# Tuning a minibinder for a winged helix protein

The target is a winged helix-turn-helix domain-containing protein.

Target sequence: MDSQSEQILKYLQAGNALTPLEALRKFNCLRLGARIYDLRQQGYVINSLIIKDDISGKRYARYSLVSLN

Starting minibinder: MSNEKKQAKKAHKEFVKYAKKVTKALKKGKEPNPYDVKKRNDAIEQMVSILGKFPKFLALMAGIAAYGDTTDDELKKLESMVKKYVKKL

Structure prediction before any mutation:
């Protein structure tokens, strides 16, 4: 797992949700969706919530880790 | 044509392909196929790795990357900028 993916995983494991814009600002990550895909392939259960930005009318995903015991 | 120019043009074609699939799903109110999202994202990174040194190109790509929907205007601007900046490589 590369450093950027590790940073994202730790952020999600801390109970935070993450959007593509936040990933760019916090981790210089332009491909959060691809990182989430990779994490899901590794067995992490990650929810996607599709949110519409009312100002732009455009949509994005907000990702969160599902806590498993 | 240089290897970088070919790679940038290929990444642009990949982006358009998967960006349209992601946009179509979102306009129907559906979650996009995660594979399409991954391929769209990979294409963004590839274009930025080659053309991101041009500030206006990077700014356009950052705005595109922040959302799932890619508008026809953004697709037209991207095509124009790719053609412009590939010549400067």

Every structure and binding outcome here comes from computational prediction, not from measurement.

## Trial 1: Y35F+I44S+D69G

What happens to binding if we go with Y35F+I44S+D69G?

Prediction: It gets weaker, so the starting design remains the parent, the best design so far.

Binder loop residue D69 lies against target K58 and R59, hydrogen bonding with both and forming a salt bridge to R59. Glycine has no side chain to make that bridge. Y35 and I44, on binder helix 2, only graze target Y37 and L30. The variant has no reliable modelled pose, and the three effects cannot be separated.

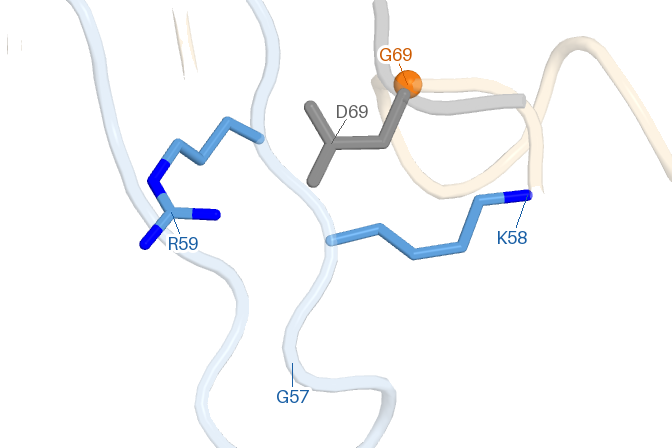
D69G overlaid on the parent's pose, with the old side chain in gray, the new residue in orange and target G57, K58 and R59 in blue. Throughout, dashed lines are the polar contacts of just the one model drawn; a bond that most other predictions lack is treated as absent in the text.

## Trial 2: D69W

How does D69W alter the interaction between binder and target?

Prediction: The interaction is diminished, and the parent stays.

Tryptophan puts a large neutral ring where a small acid pairs with target R59. The variant cannot be placed with confidence, but lost charge and added bulk are both plausible costs beside the target's positive K58 and R59.

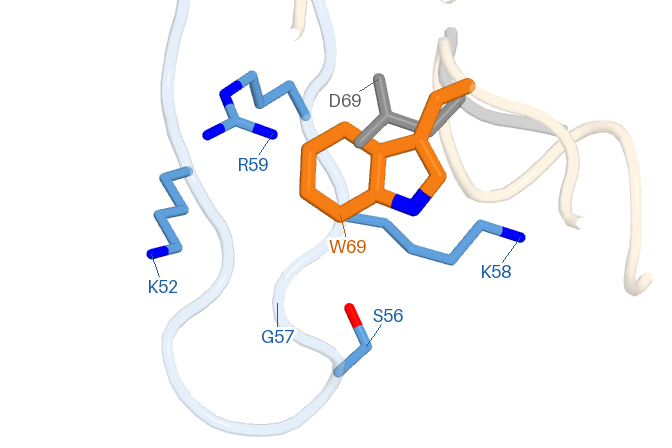
D69W overlaid on the parent's pose, near target K52, S56, G57, K58 and R59.

## Trial 3: D69E

Does D69E make the binder stick better to the target?

Prediction: Yes, it improves binding, and the variant becomes the parent.

Glutamate keeps the negative charge and reaches one carbon farther. It retains the salt bridge to target R59 and makes a backbone-to-backbone hydrogen bond with that strand residue. Elsewhere, binder E31 gains a salt bridge to target R40 and packing against S48, while binder A65 meets target L30. The longer acid may let the whole binder settle more comfortably.

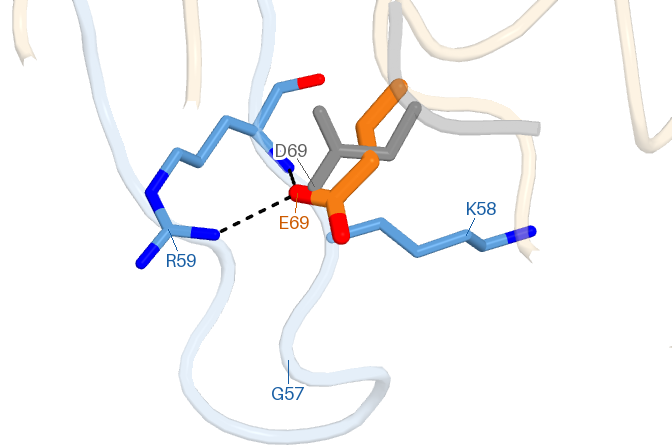
D69E beside target G57, K58 and R59.

## Trial 4: E31D+K38M+Y67F

Gain, loss or no change from E31D+K38M+Y67F?

Prediction: A large loss, and none of the three is kept.

The binder's shorter D31 gives up the salt bridge to target R40 and the hydrogen bond to S48. Binder F67, also in a loop, still rests on target D53, K58 and Y60, but lacks the hydroxyl to bond with D53. On helix 2, M38 preserves packing against target A34 and Y37, while binder P34 loses Y37 and binder N41 loses its hydrogen bonds to the target backbone. Any of these losses could contribute.

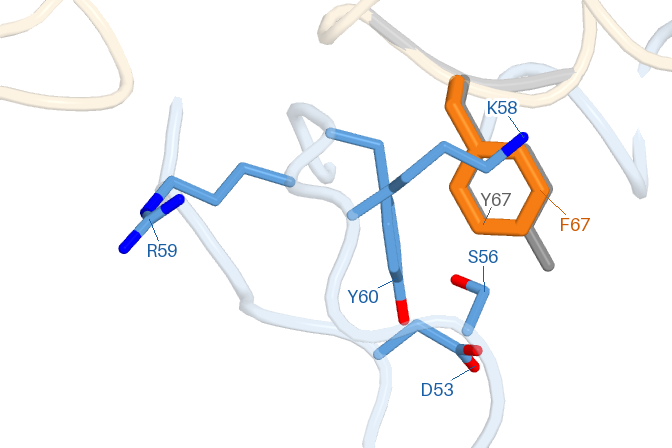
Y67F with target D53, S56, K58, R59 and Y60.

## Trial 5: N41W

What's the call on N41W: keep, cut or indifferent?

Prediction: Cut; binding worsens sharply.

N41, on binder helix 2, nestles against target R31, G33 and A34, hydrogen bonding to the backbone of the last two. Tryptophan is probably too large for so close an approach and cannot reproduce those bonds. No dependable pose emerges.

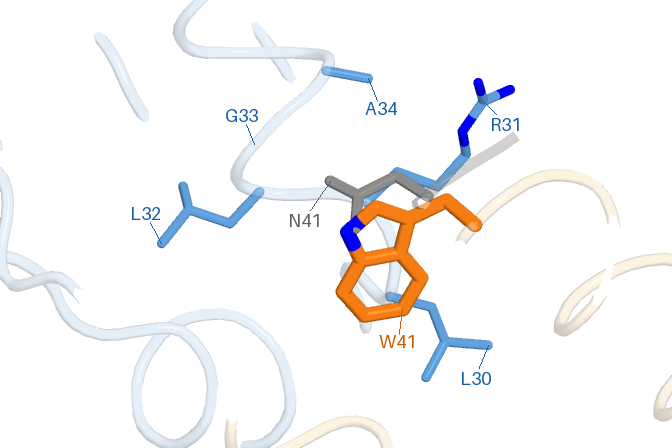
N41W beside the target stretch from L30 to A34.

## Trial 6: K38E+D42L+Y67H

Which binds more tightly, the K38E+D42L+Y67H variant or the parent?

Prediction: The parent does, by a wide margin, so it stays.

D42L removes a helix 2 salt bridge to target R31. K38E reverses a charge beside target A34 and Y37, and Y67H shrinks the ring lying on target D53, K58 and Y60. With the variant's placement uncertain, no single replacement can take the blame.

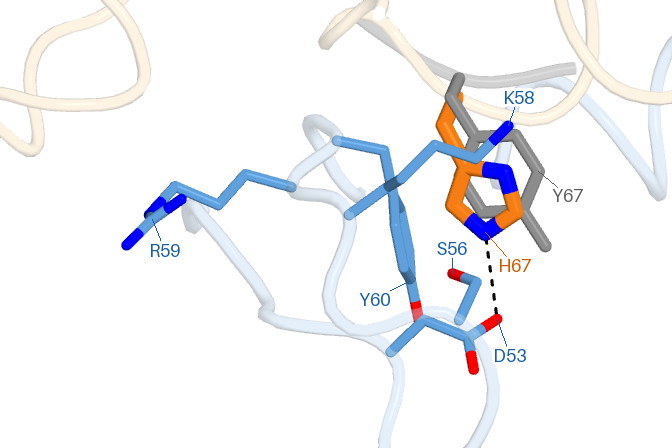
Y67H with target D53, S56, K58, R59 and Y60.

## Trial 7: G29F

What happens to binding with G29F?

Prediction: It gets much weaker, so glycine stays.

G29 sits in a binder loop and only brushes target I50. Phenylalanine offers more hydrophobic surface, yet yields no convincing pose. The contacts don't explain the drop; perhaps the loop needs a backbone shape that glycine adopts most easily.

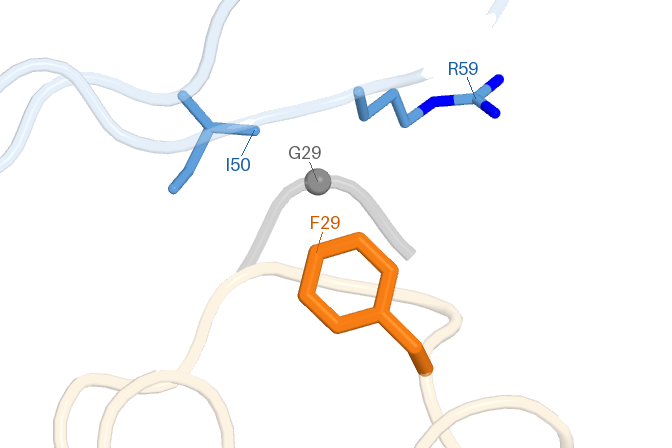
G29F overlaid on the parent's pose, near target I50 and R59.

## Trial 8: E74K

How does E74K change the interaction with the target?

Prediction: It is greatly diminished, and the replacement is dropped.

E74, on binder helix 4, forms a salt bridge with target K58. Lysine would turn that attraction into repulsion, a likely explanation although the variant's own contacts are uncertain.

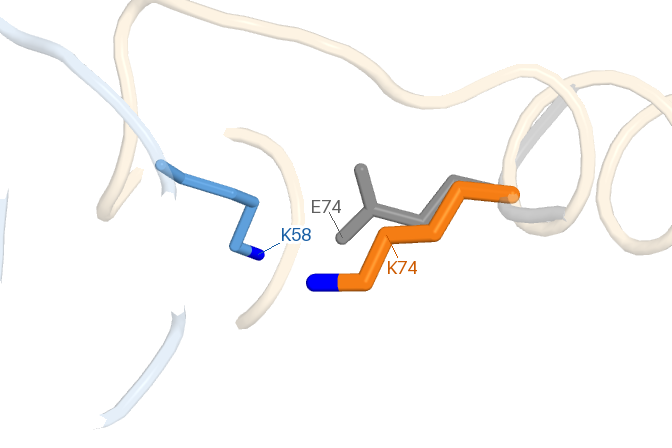
E74K overlaid on the parent's pose, with target K58.

## Trial 9: E31K+A66P+E69D

Does E31K+A66P+E69D help the binder stick?

Prediction: No, it makes binding far worse, and the parent carries on.

E31K puts a positive charge where the binder pairs with target R40. A66P introduces a helix breaker where helix 3 touches target L21, and E69D undoes the favorable replacement from trial 3. All three are suspects, and there is no trustworthy pose to help judge them.

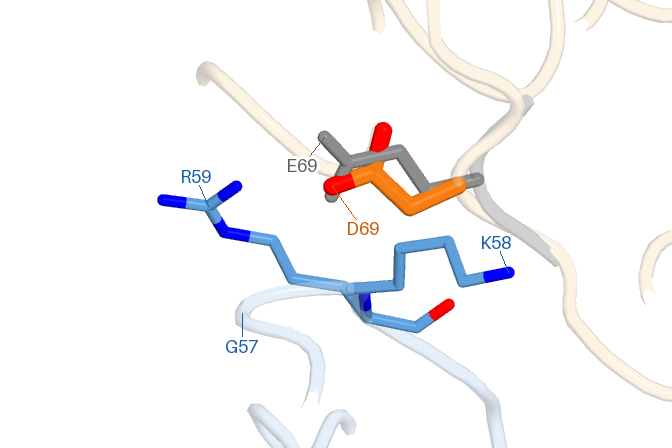
E69D overlaid on the parent's pose, beside target G57, K58 and R59.

## Trial 10: A65K

Gain, loss or no change from A65K?

Prediction: A large loss, so alanine remains.

A65, on binder helix 3, sets its methyl group against target L30. A long, charged lysine may not fit this small hydrophobic contact, and the variant finds no well-defined position on the target.

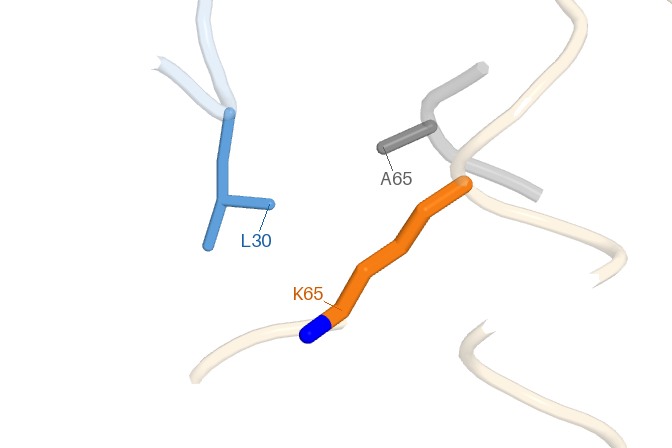
A65K next to target L30.

## Trial 11: K38M

Keep, cut or indifferent on K38M?

Prediction: Cut; binding worsens.

Tested apart from its trial 4 companions, methionine again lies against target A34 and Y37, as lysine does. However, binder A65 loses touch with target L30. The local packing doesn't explain the result, though lysine's positive charge may be useful near target D38.

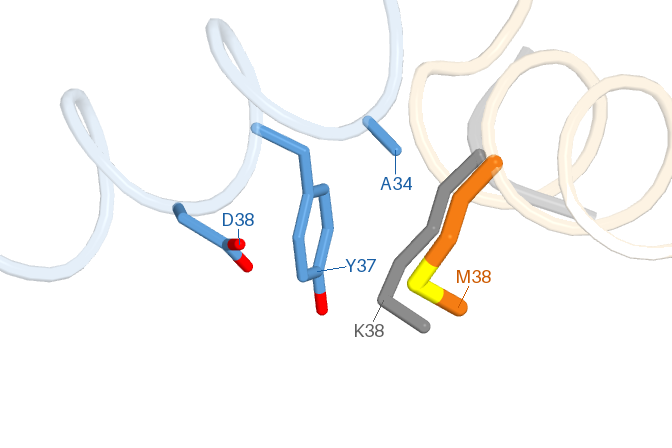
K38M with target A34, Y37 and D38.

## Trial 12: N41I+E45F+A66F

Which holds the target more tightly, N41I+E45F+A66F or the parent?

Prediction: The parent, by far, and it is retained.

Isoleucine cannot make the side-chain hydrogen bonds that binder N41 offers target G33 and A34. E45F removes a helix 2 salt bridge to target R31, while A66F may crowd target L21. The modelled complex is too uncertain to say which matters most.

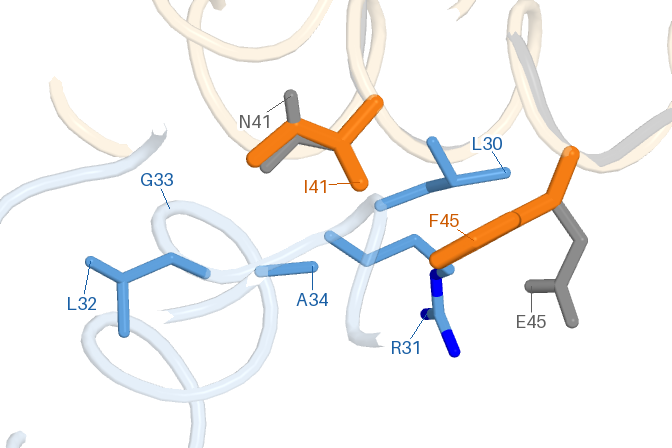
N41I+E45F overlaid on the parent's pose, along target L30 to A34.

## Trial 13: E31H+E69P+T71I

What happens to binding if we choose E31H+E69P+T71I?

Prediction: It weakens greatly, and all three are discarded.

These loop replacements remove the binder acids that pair with target R40 and R59. Proline also lacks a backbone NH, which could disrupt hydrogen bonding to the target strand, and T71I alters a residue resting on target K58. No reliable pose is available to check these ideas.

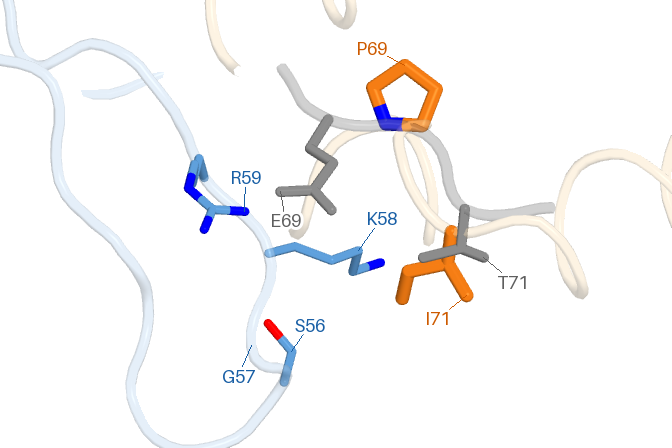
E69P+T71I overlaid on the parent's pose, with target S56, G57, K58 and R59.

## Trial 14: A62K

How does A62K alter the interaction between the two proteins?

Prediction: It is greatly enhanced, and this variant becomes the parent.

A62, on binder helix 3, scarcely reaches target L24 and L30, whereas lysine makes real contact with L24. No new salt bridge appears, so the benefit may come from lysine's long hydrocarbon stem covering the leucine. The same replacement fares badly a turn away at binder position 65, suggesting that only position 62 has room to fill.

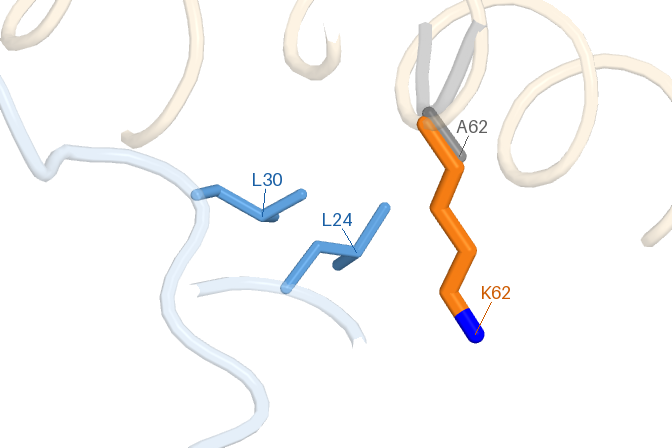
A62K with target L24 and L30.

## Trial 15: D42R

Does D42R give the binder a better grip?

Prediction: No, binding is much worse, and aspartate stays.

Binder D42 forms a salt bridge from helix 2 to target R31. The replacement would bring two arginines together, and their repulsion probably explains the drop, although the variant cannot be positioned reliably.

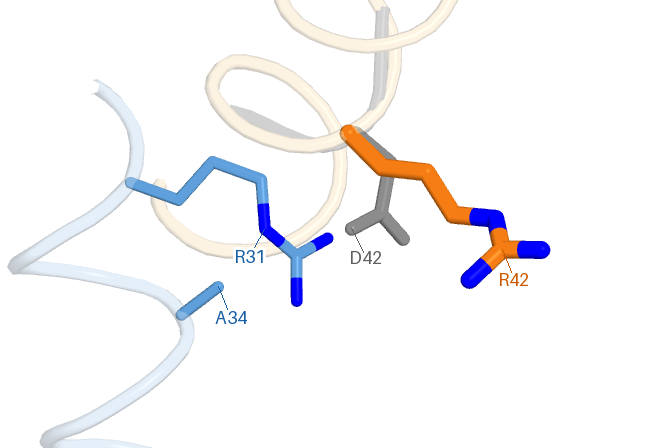
D42R overlaid on the parent's pose, near target R31 and A34.

## Trial 16: I44E

Gain, loss or no change from I44E?

Prediction: A large loss, leaving the parent as it is.

I44, on binder helix 2, makes only glancing contact with target L30, too little to explain the outcome. Glutamate may place a charge in hydrophobic surroundings or unsettle the binder's own fold. Its contacts remain unresolved.

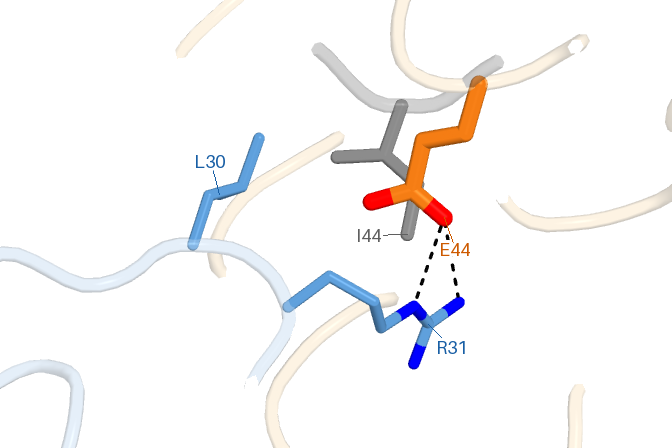
I44E beside target L30 and R31.

## Trial 17: K30I+Y35L+N41D

What's the call on K30I+Y35L+N41D: keep, cut or indifferent?

Prediction: Keep; binding improves, and all three are carried forward.

On binder helix 2, L35 settles against target Y37, which the tyrosine only skims. Binder D41 preserves the hydrogen bonds to the backbone of target G33 and A34, and its negative charge may suit nearby target R31. Binder loop residue I30, like the lysine before it, hardly meets target I50. The credit belongs to the set, since none is tested alone.

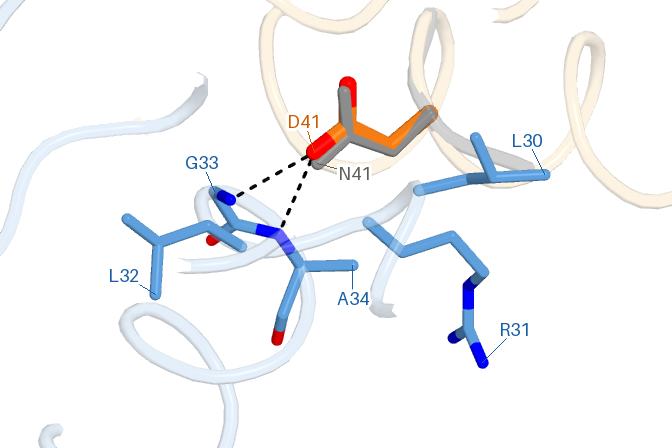
N41D beside the target stretch from L30 to A34.

## The best design

The top-ranked design carries K30I+Y35L+N41D+A62K+D69E. It is predicted to bind far better than the start, and its interface is modelled with confidence.

Final sequence: MSNEKKQAKKAHKEFVKYAKKVTKALKKGIEPNPLDVKKRDDAIEQMVSILGKFPKFLALMKGIAAYGETTDDELKKLESMVKKYVKKL

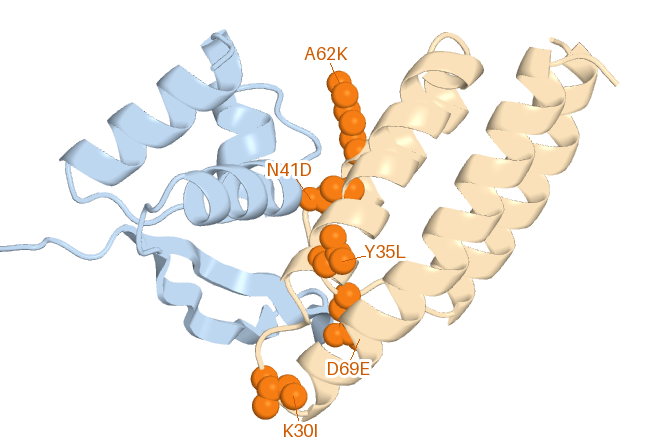
The final complex, with the target in pale blue, the binder in pale orange and side chains that differ from the start as orange spheres.

## What this target wants from a binder

The predictions favor acids facing the target's basic residues: binder E69 at target R59, E74 at K58, D42 at R31 and E31 at R40. Glutamate outranks aspartate at position 69, while the evidence for E31 comes only from contacts and combined replacements. At binder position 41, they favor a small hydrogen-bonding side chain, asparagine or aspartate, against the backbone of target G33 and A34.

Around these polar anchors, the favored packing depends on size. Binder helix 3 covers target L21, L24 and L30 with a long K62 and small A65 and A66. Binder P34, L35 and K38 gather around target Y37, with K38 also forming a salt bridge to target D38 in the final model. Binder L26 and Y67 lie on the target's strands near Y60.

The predictions argue against reversing the charge at binder positions 42 or 74, putting tryptophan at 41 or 69, and replacing G29 with phenylalanine or A65 with lysine. They also disfavor an acid at 44 and methionine at 38, even though the first position hardly contacts the target and the second replacement keeps its local packing.